# Mutating a nanobody against Cas6/Cse3/CasE

The target is the type I-E CRISPR-associated protein Cas6/Cse3/CasE from Acidihalobacter prosperus.

Target sequence: MSTQIEDDCMIDVNAIHKSAWAKATDGAPCAHRPFLFDFRQVAGRGIYLYTRPLGEASPLRAGHSYPLVVRLAATHRAKNPAGKIVERRISEHELPEWLGRIFARHGMRVDGIQHAQFEPVKVGRGGLDVLSTVMVAAQVLIEDEAKAAHAWGHGIGRGKAWGCGTLMLRH

Starting nanobody, numbered sequentially: EVQLVESGGGLVQPGGSLRLSCAASGGDFSSYVMGWFRQAPGKEREFVAAINLFFETTAYADSVKGRFTISADNSKNTAYLQMNSLKPEDTAVYYCAKKGTFGPIDWGQGTLVTVSS

A model of the two together, with the target as the first chain:
């Protein structure tokens, strides 16, 4: 976020994606991805990979507030002046409202953003495409437990194939 | 209000090591992304390394991976850049940078590193 590091040292998710499949399925072939995953470049340790089976039971309870962490594909679709749908990056000042809308669709209210770091990553064959992502830590109230449970088990937003949308509890 | 003070620059021979320090005053250090940039004469400022103190994550420019290590000591509100196996191409003014969750990047004054025989 603060350093413009995206252009010089972007994480290449293709290798991470292959490792996530290997870890989550023990190398067994599957027709569809049966897991959610997340990744981080951990200080002093390299890439940390987290995986979780789809549909895992949710710890989130209605009426409770939780410190959640999630990587999100930080884009939205908009029409340009010519009427064509294009992907636009979410800017820092757009983040609070955009994040609020995403969580609200899943029965959750964002009460505060403790931290956010925009981080583009390389995706696609050969790492030629760039996905804008944001890693967010937010305090979130659960208003609709069934919707939140579904979000926990299946992820939120776009880019799940590239490690986005996995809700995690922050200690 | 937040001020950044770099130190540790100097003259070193190729293959040598230096450790840069950046002391941050004010604010909540553990919520910052601390980073280092460098600028050689006639060139644009380029990213070197960053540590996200909230998520405890790091990033490095490809040109320094394996040679430089960024770290921090929260009790001293200080970020460090350990630079090993220094090359003449590493000669630059090194700037500490700090970014909170929102708002602009704050910059230090710079410290000169010269790698020369």
């Amino acid at each position: 976020m603060s350093t413009q590091i995206e252009d010089d040292c972007m994480i290449d998710v293709n290798a991470i994606h292959k490792s996530a499949w290997a870890k989550a399925t023990d190398g067994a072939p599957c027709a569809h991805r049966p897991f959610l995953f997340d990744f981080r470049q951990v200080a002093g340790r390299g890439i940390y990979l987290y995986t979780r089976p789809l549909g895992e039971a949710s710890p989130l309870r209605a009426g409770h507030s939780y410190p959640l962490v999630v990587r999100l594909a930080a884009t939205h679709r908009a029409k340009n002046p010519a009427g064509k749908i294009v992907e636009r990056r979410i800017s820092e000042h757009e983040l609070p409202e955009w994040l609020g809308r995403i969580f609200a669709r899943h029965g959750m209210r964002v009460d505060g953003i403790q931290h956010a770091q925009f981080e583009p990553v390389k995706v696609g064959r050969g790492g030629l495409d760039v996905l804008s992502t944001v890693m967010v830590a937010a305090q979130v109230l659960i208003e609709d437990e069934a919707k939140a449970a579904h979000a926990w088990g299946h992820g939120i937003g776009r880019g799940k194939a590239w490690g986005c949308g996995t809700l995690m509890l922050r200690h | 209000e937040v001020q950044l003070v770099e130190s540790g620059g100097g003259l070193v021979q190729p293959g040598g090591s230096l450790r840069l320090s950046c002391a941050a005053s004010g604010g909540d250090f553990s919520s910052y992304v601390m980073g280092w940039f460098r600028q050689a004469p006639g060139k644009e400022r380029e990213f070197v390394a960053a540590i996200n103190l909230f998520f405890e994550t790091t990033a490095y420019a490809d040109s320094v991976k394996g040679r430089f290590t960024i770290s921090a000591d929260n009790s001293k509100n200080t970020a460090y850049l350990q630079m090993n196996s220094l090359k003449p191409e590493d000669t630059a003014v090194y700037y500490c940078a700090k970014k909170g969750t929102f708002g602009p990047i704050d910059w230090g004054q710079g410290t000169l590193v010269t790698v020369s025989s």

Every structure and binding outcome here is a prediction, and nothing has been measured.

## Trial 1: Thr58 to Asp, Ile105 to Asp

Predicted binding holds with these mutations, so the starting design remains the incumbent. In CDR2, Asp58 keeps threonine's backbone pairing with target Gln41 and adds hydrogen bonds to Gln41 and Gly44. In CDR3, Asp105 gives up isoleucine's contact with target Ser2, while binder Phe102 loses target Glu92 and Pro96. Gains and losses may cancel.

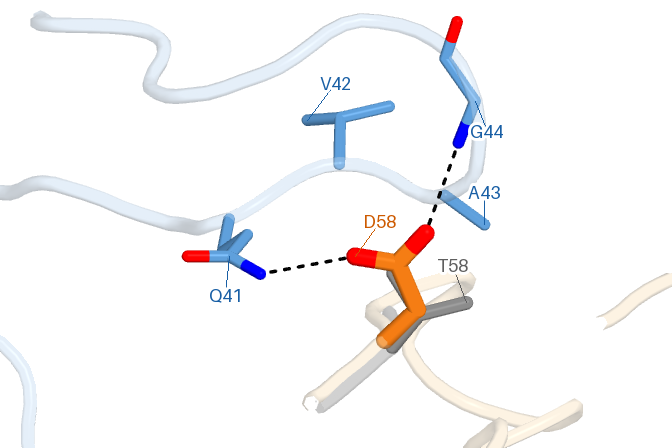
Thr58 to Asp beside target Gln41 to Gly44, with the old side chain gray, the new one orange and target residues blue. Dashes in these pictures mark polar contacts in a single prediction; the text goes by what most predictions agree on, which may be fewer bonds.

## Trial 2: Phe54 to Ile, Gly103 to Asn

This variant is expected to lose much of its affinity, and no reliable complex emerges. Phe54 in CDR2 lies against target Gln114, His115, Ala137 and Arg170, a surface that branched isoleucine may cover less well than a flat ring. Gly103 in CDR3 only grazes target Glu92, but its flexibility could matter.

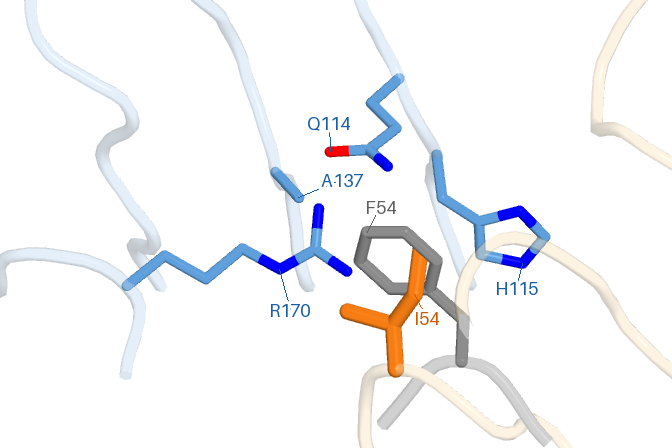
Phe54 to Ile near target Gln114, His115, Ala137 and Arg170.

## Trial 3: Phe54 to Asn, Gly103 to Pro

These mutations strongly disfavor predicted binding, leaving the pose uncertain. Small, polar asparagine cannot reproduce the ring's broad contact around target His115, and proline restricts the CDR3 backbone. Either could be responsible.

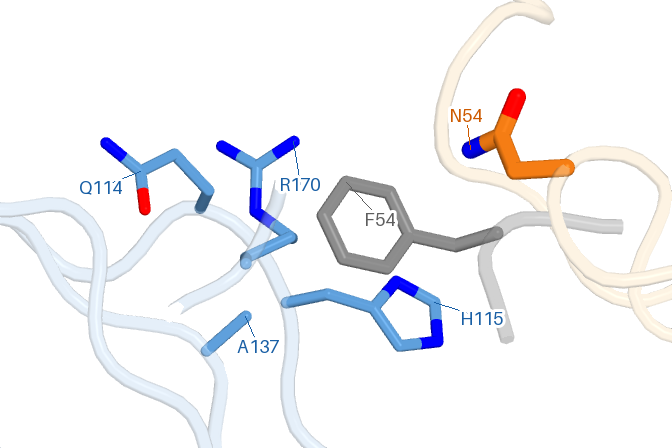
Phe54 to Asn, overlaid on the earlier pose, near target His115, Ala137 and Arg170.

## Trial 4: Ser31 to Lys, Val33 to Thr, Gly103 to Ser

Grafting these onto the incumbent improves its modelled grip, and all three carry forward. In CDR1, Val33 only brushed target His115, whereas Thr33 meets target Ile5 and hydrogen bonds to Gln117. Threonine's methyl and hydroxyl suit such mixed surroundings, though its contribution isn't isolated. Lys31 loses serine's backbone hydrogen bond to target His115, and Ser103 stays peripheral.

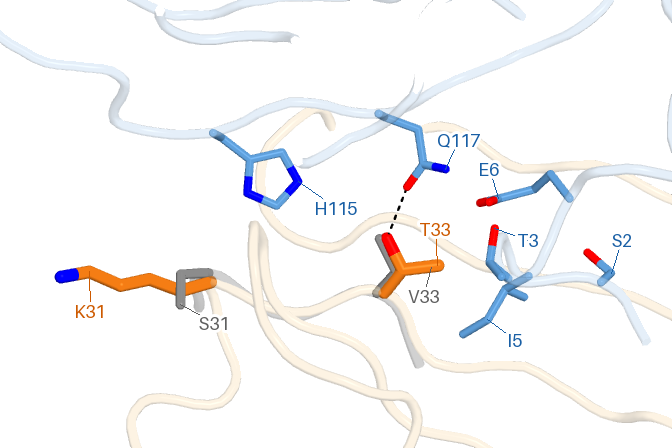
Val33 to Thr and Ser31 to Lys near target Ile5, His115 and Gln117.

## Trial 5: Phe55 to Pro, Glu56 to Asp, Ser103 to Arg

The computed result is a large loss against the incumbent, with no dependable pose. Phe55 in CDR2 covers target Val69, His115, Gln117 and Met135 to Ala137, a largely hydrophobic patch. Proline removes the ring and may also distort the backbone at neighboring position 56, which pairs with target Ala43. The effects of Asp56 and bulky Arg103 can't be separated out.

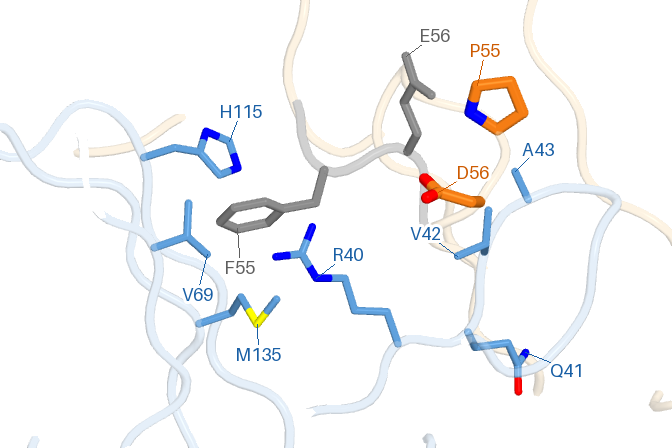
Phe55 to Pro and Glu56 to Asp, overlaid on the earlier pose, near target Ala43, Val69 and Met135.

## Trial 6: Thr58 to Asn, Ala59 to Ile, Ala97 to Pro

Predicted binding worsens sharply with this set, and the nanobody can't be placed reliably. Ala59 in CDR2 touches target Cys9, so isoleucine might crowd that spot and disturb the adjacent pairing of position 58 with target Gln41. Ala97 has no lasting target contact, but proline could deform the base of CDR3.

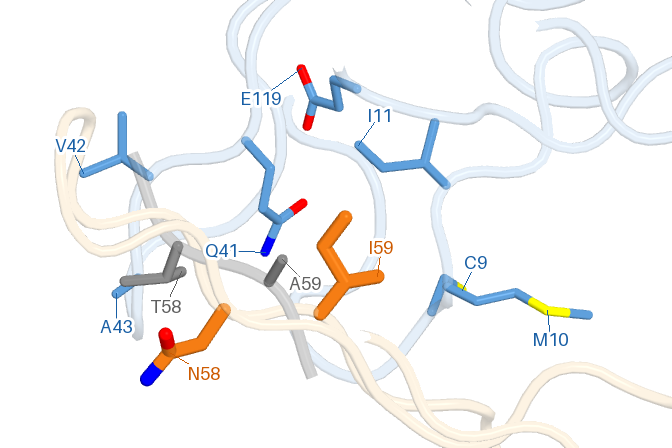
Thr58 to Asn and Ala59 to Ile near target Cys9, Gln41 and Ala43.

## Trial 7: Phe54 to Asn, Ala59 to Val

This variant is predicted to lose affinity heavily, with no trustworthy pose. The ring against target His115 and Arg170 is gone again, this time with position 103 untouched, which strengthens the case for Phe54. However, valine also adds bulk beside target Cys9.

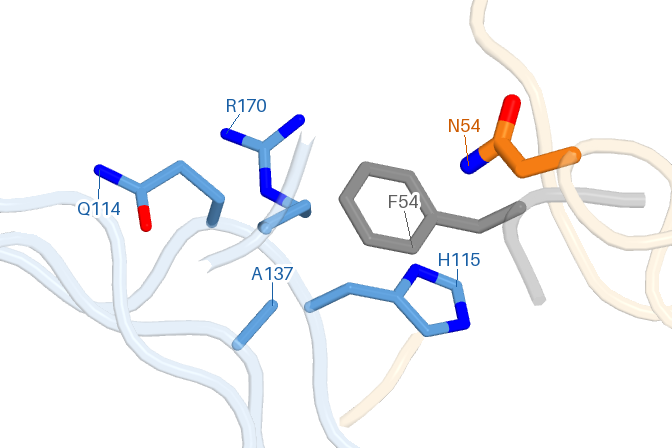
Phe54 to Asn, overlaid on the earlier pose, beside target Gln114, His115 and Arg170.

## Trial 8: Tyr32 to His, Phe55 to His

These histidines strongly disfavor modelled binding, and no convincing complex forms. Tyr32 in CDR1 hardly reaches target His115, making position 55 the likelier cause. Histidine is aromatic but smaller and more polar than phenylalanine, probably a poor match for target Val69 and Met135.

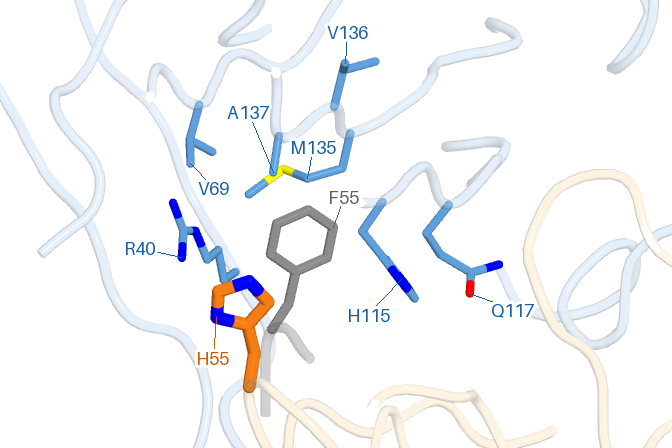
Phe55 to His, overlaid on the earlier pose, near target Val69, His115 and Met135.

## Trial 9: Thr58 to Glu, Thr101 to Ser

Adding these leaves the predicted grip about unchanged, and the incumbent stays. Glu58 preserves the backbone pairing with target Gln41 and adds a hydrogen bond to Gly44. In CDR3, Ser101 retains threonine's bond to the target Ala116 backbone and gains one to His115. Binder Ile105 loses target Ile5, and the extra hydrogen bonds bring no net benefit.

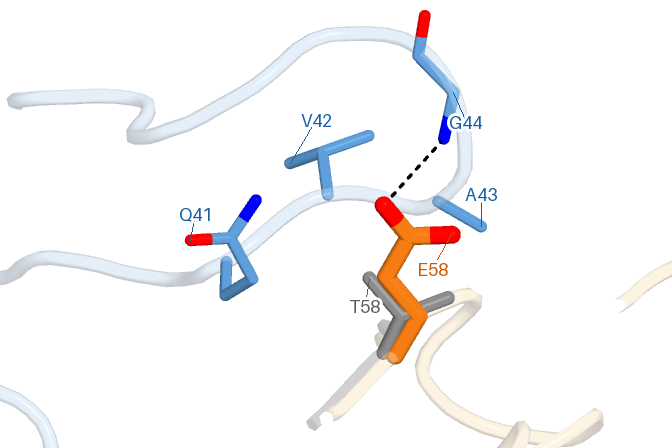
Thr58 to Glu beside target Gln41, Ala43 and Gly44.

## Trial 10: Thr58 to Asp, Gly100 to Ala

The predicted result is a gain over the incumbent, and both mutations carry forward. Asp58 again adds hydrogen bonds to target Gln41 and Gly44. Gly100 only skimmed target Glu92, and Ala100 has no persistent contact, but it may stiffen CDR3. Binder Asn52 and Thr101 now rest against target His115, although binder Asp62 loses a salt bridge to target Lys122.

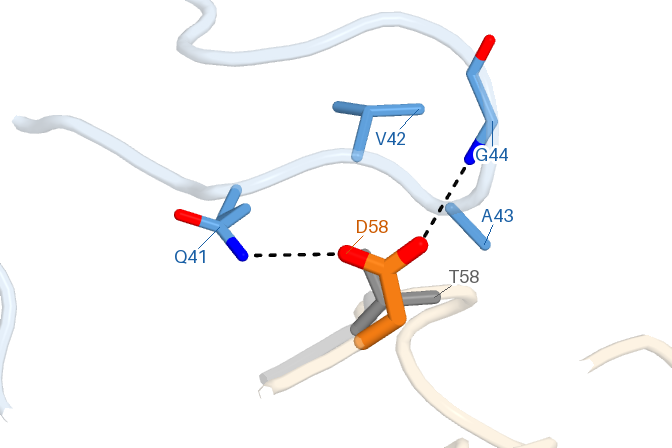
Thr58 to Asp alongside target Gln41 to Gly44.

## Trial 11: Ala50 to Ser, Asp58 to Gly

Modelled binding improves with this pair, which becomes the incumbent. Gly58 loses aspartate's side-chain contacts yet keeps the backbone bonds to target Gln41, suggesting that the backbone is what counts. Framework Tyr60 now meets target Ala43, while binder Ile51 and Glu56 let go of it. Ser50 in CDR2, like alanine, only brushes the target near Ile5.

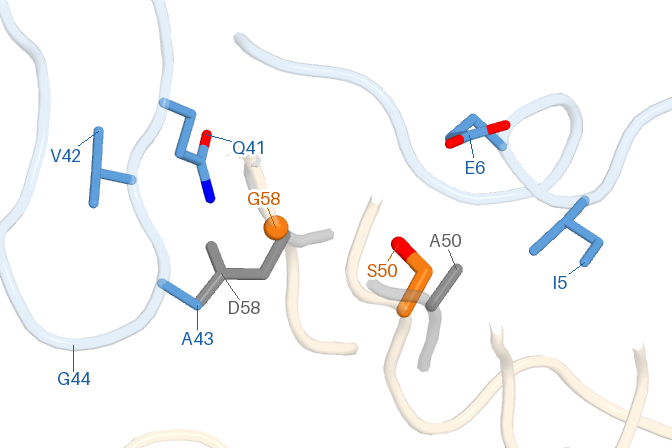
Asp58 to Gly and Ala50 to Ser near target Ile5, Glu6, Gln41 and Ala43.

## Trial 12: Phe55 to Gly, Gly58 to Glu

This variant is expected to lose a great deal of affinity, and its pose is unresolved. Glutamate at 58 was tolerated in an earlier background, so suspicion falls on Gly55, which has no side chain to cover the target's Val69 and Met135 patch.

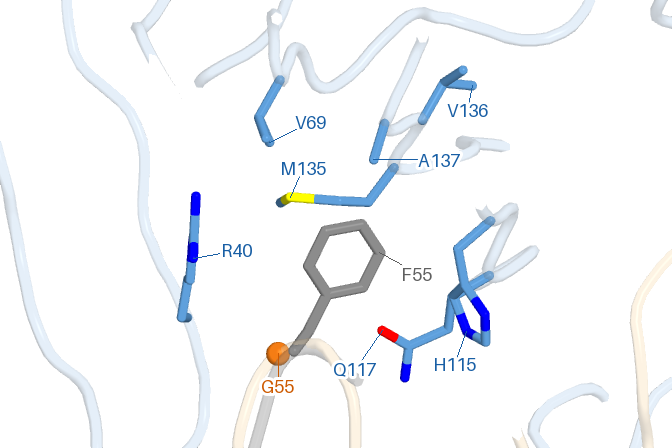
Phe55 to Gly, overlaid on the earlier pose, near target Val69, Met135 and Ala137.

## Trial 13: Phe54 to Leu, Ala97 to Ser

These mutations strongly disfavor predicted binding. Leu54 still reaches target Ala137 and Arg170 but loses His115, so hydrophobicity alone may not replace the ring. In this incumbent Ala97 contacts target Ile5. Polar serine doesn't, and binder Thr33 and Phe37 also lose Ile5, so both sites suffer.

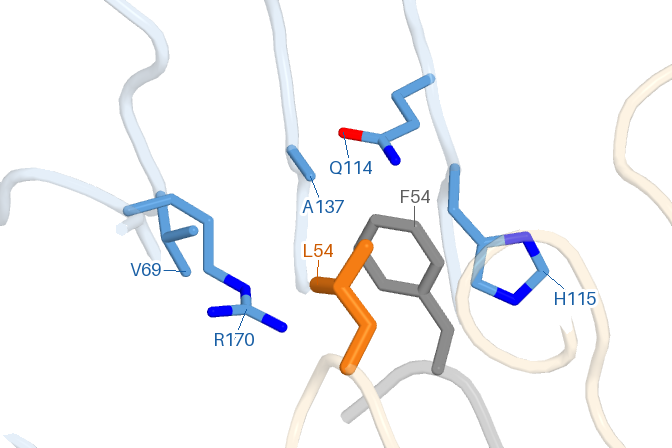
Phe54 to Leu near target His115, Ala137 and Arg170.

## Trial 14: Gly58 to Thr, Ile105 to Val

Grafting these onto the incumbent loosens its computed grip. Thr58 keeps the backbone pairing with target Gln41 and touches Ala43, which binder Tyr60 loses. Ile105 lies along target Thr3, Gln4 and Ile5 in the incumbent, and the shorter valine no longer holds them. Either change could contribute.

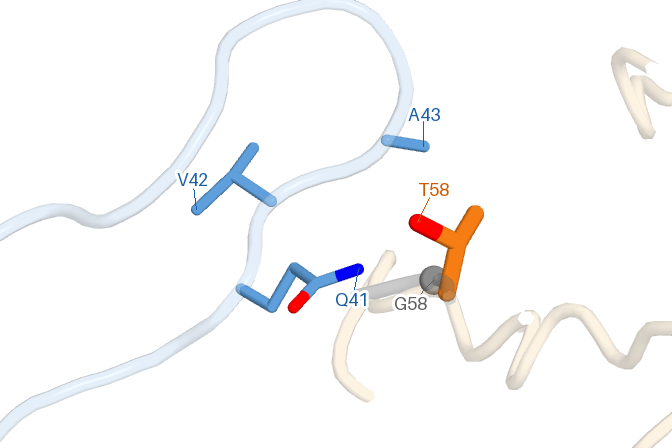
Gly58 to Thr beside target Gln41, Val42 and Ala43.

## Trial 15: Lys99 to Tyr, Phe102 to Val

The prediction is a large loss relative to the incumbent, without a credible pose. In CDR3, Lys99 touches target Ile5 and forms a salt bridge with Glu92 that neutral tyrosine cannot make. Phe102 spans target Glu92, Leu95, Pro96 and Ile113, probably too much surface for valine. Their separate costs are unknown.

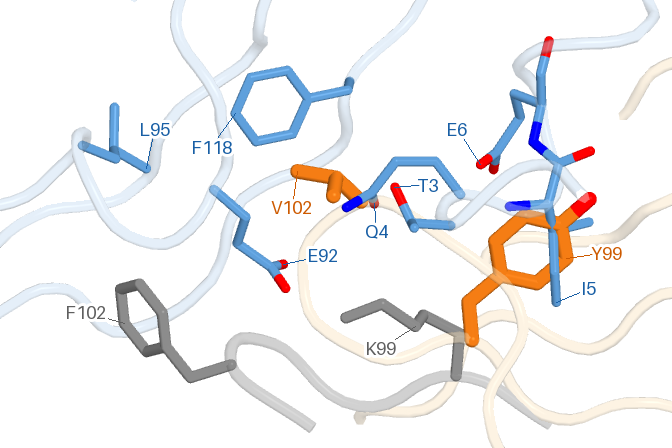
Phe102 to Val and Lys99 to Tyr, overlaid on the earlier pose, near target Ile5, Glu92 and Leu95.

## Trial 16: Lys31 to Tyr, Lys98 to Ser

Predicted binding worsens greatly with these mutations. Tyr31 keeps the backbone bond to target His115 that Lys31 makes in the incumbent, and adds contacts with Gln114, His115 and Arg170. Ser98 in CDR3 loses only a glancing touch on target Ile5. These local contacts don't explain the result, but binder Phe55 slips off target Val69 and Ala137, which might.

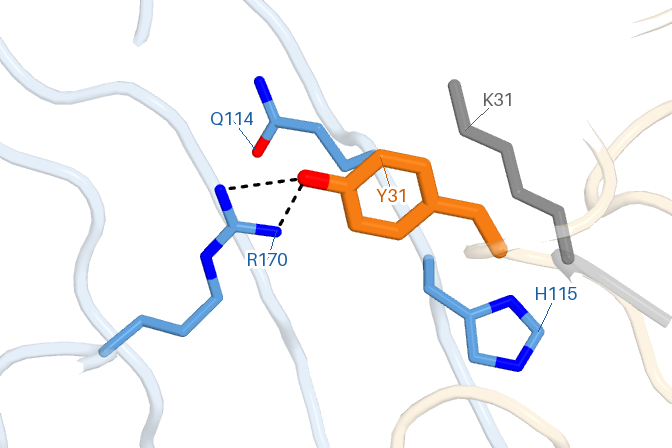
Lys31 to Tyr near target Gln114, His115 and Arg170.

## Trial 17: Thr57 to Ala, Gly58 to Gln, Thr101 to Met

This variant is predicted to lose substantial affinity. Ala57 in CDR2 loses threonine's hydrogen bond to target Gln117 and most of its contact with Arg40 and Gln41. Gln58 keeps the backbone pairing. Met101 reaches target Ile113 but forfeits the bond to the Ala116 backbone, and binder Lys31 and Asn52 lose theirs to target His115. Removing both hydroxyls plausibly unravels this polar network.

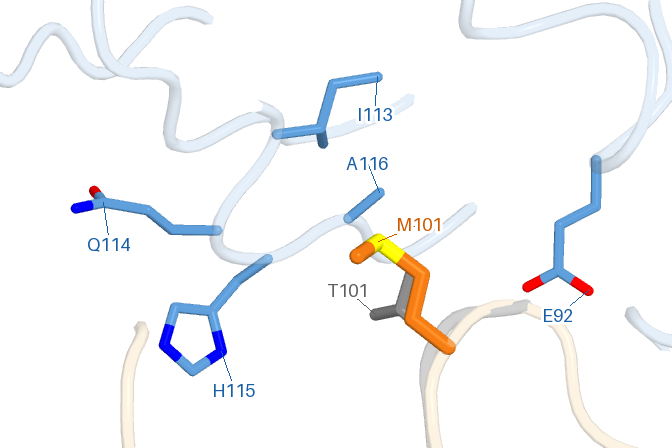
Thr101 to Met near target Ile113, His115 and Ala116.

## What the predictions favor

The best design comes from trial 11 and is predicted to bind far better than the start, with a confidently modelled interface. It carries Ser31 to Lys, Val33 to Thr, Ala50 to Ser, Thr58 to Gly, Gly100 to Ala and Gly103 to Ser.

Final sequence: EVQLVESGGGLVQPGGSLRLSCAASGGDFSKYTMGWFRQAPGKEREFVASINLFFETGAYADSVKGRFTISADNSKNTAYLQMNSLKPEDTAVYYCAKKATFSPIDWGQGTLVTVSS

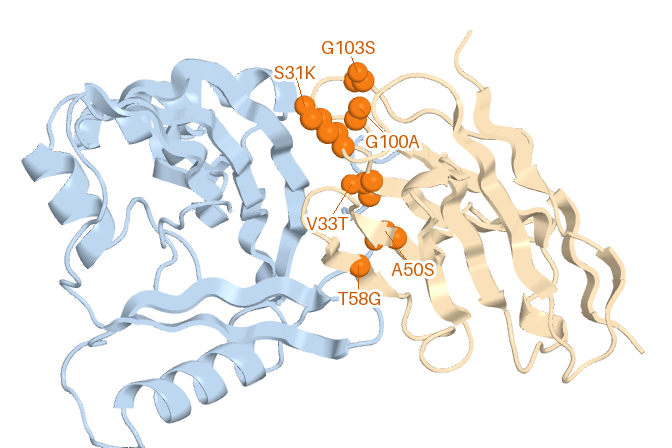
The final complex, with the target pale blue, the binder pale orange and side chains that differ from the start as orange spheres.

The predictions favor phenylalanines at binder positions 54 and 55, covering the target around Val69, His115, Met135 and Arg170. In CDR3, they favor Phe102 against target Leu95, Pro96 and Ile113, with Lys99 pairing with Glu92. All of these were only tested alongside other mutations.

Around those anchors, small polar side chains at binder 52, 57 and 101 suit the target's His115 to Gln117 stretch. Position 58 mainly supplies backbone bonds to target Gln41, and the best design uses glycine there. Binder Thr33, Phe37, Ala97 and Ile105 provide nonpolar contact with target Ile5.

The models argue against shrinking the phenylalanines or making them polar, removing the hydroxyls at 57 and 101, and, more tentatively, enlarging Ala59 or introducing prolines. New contacts appear to be worth little if they pull the anchors out of place.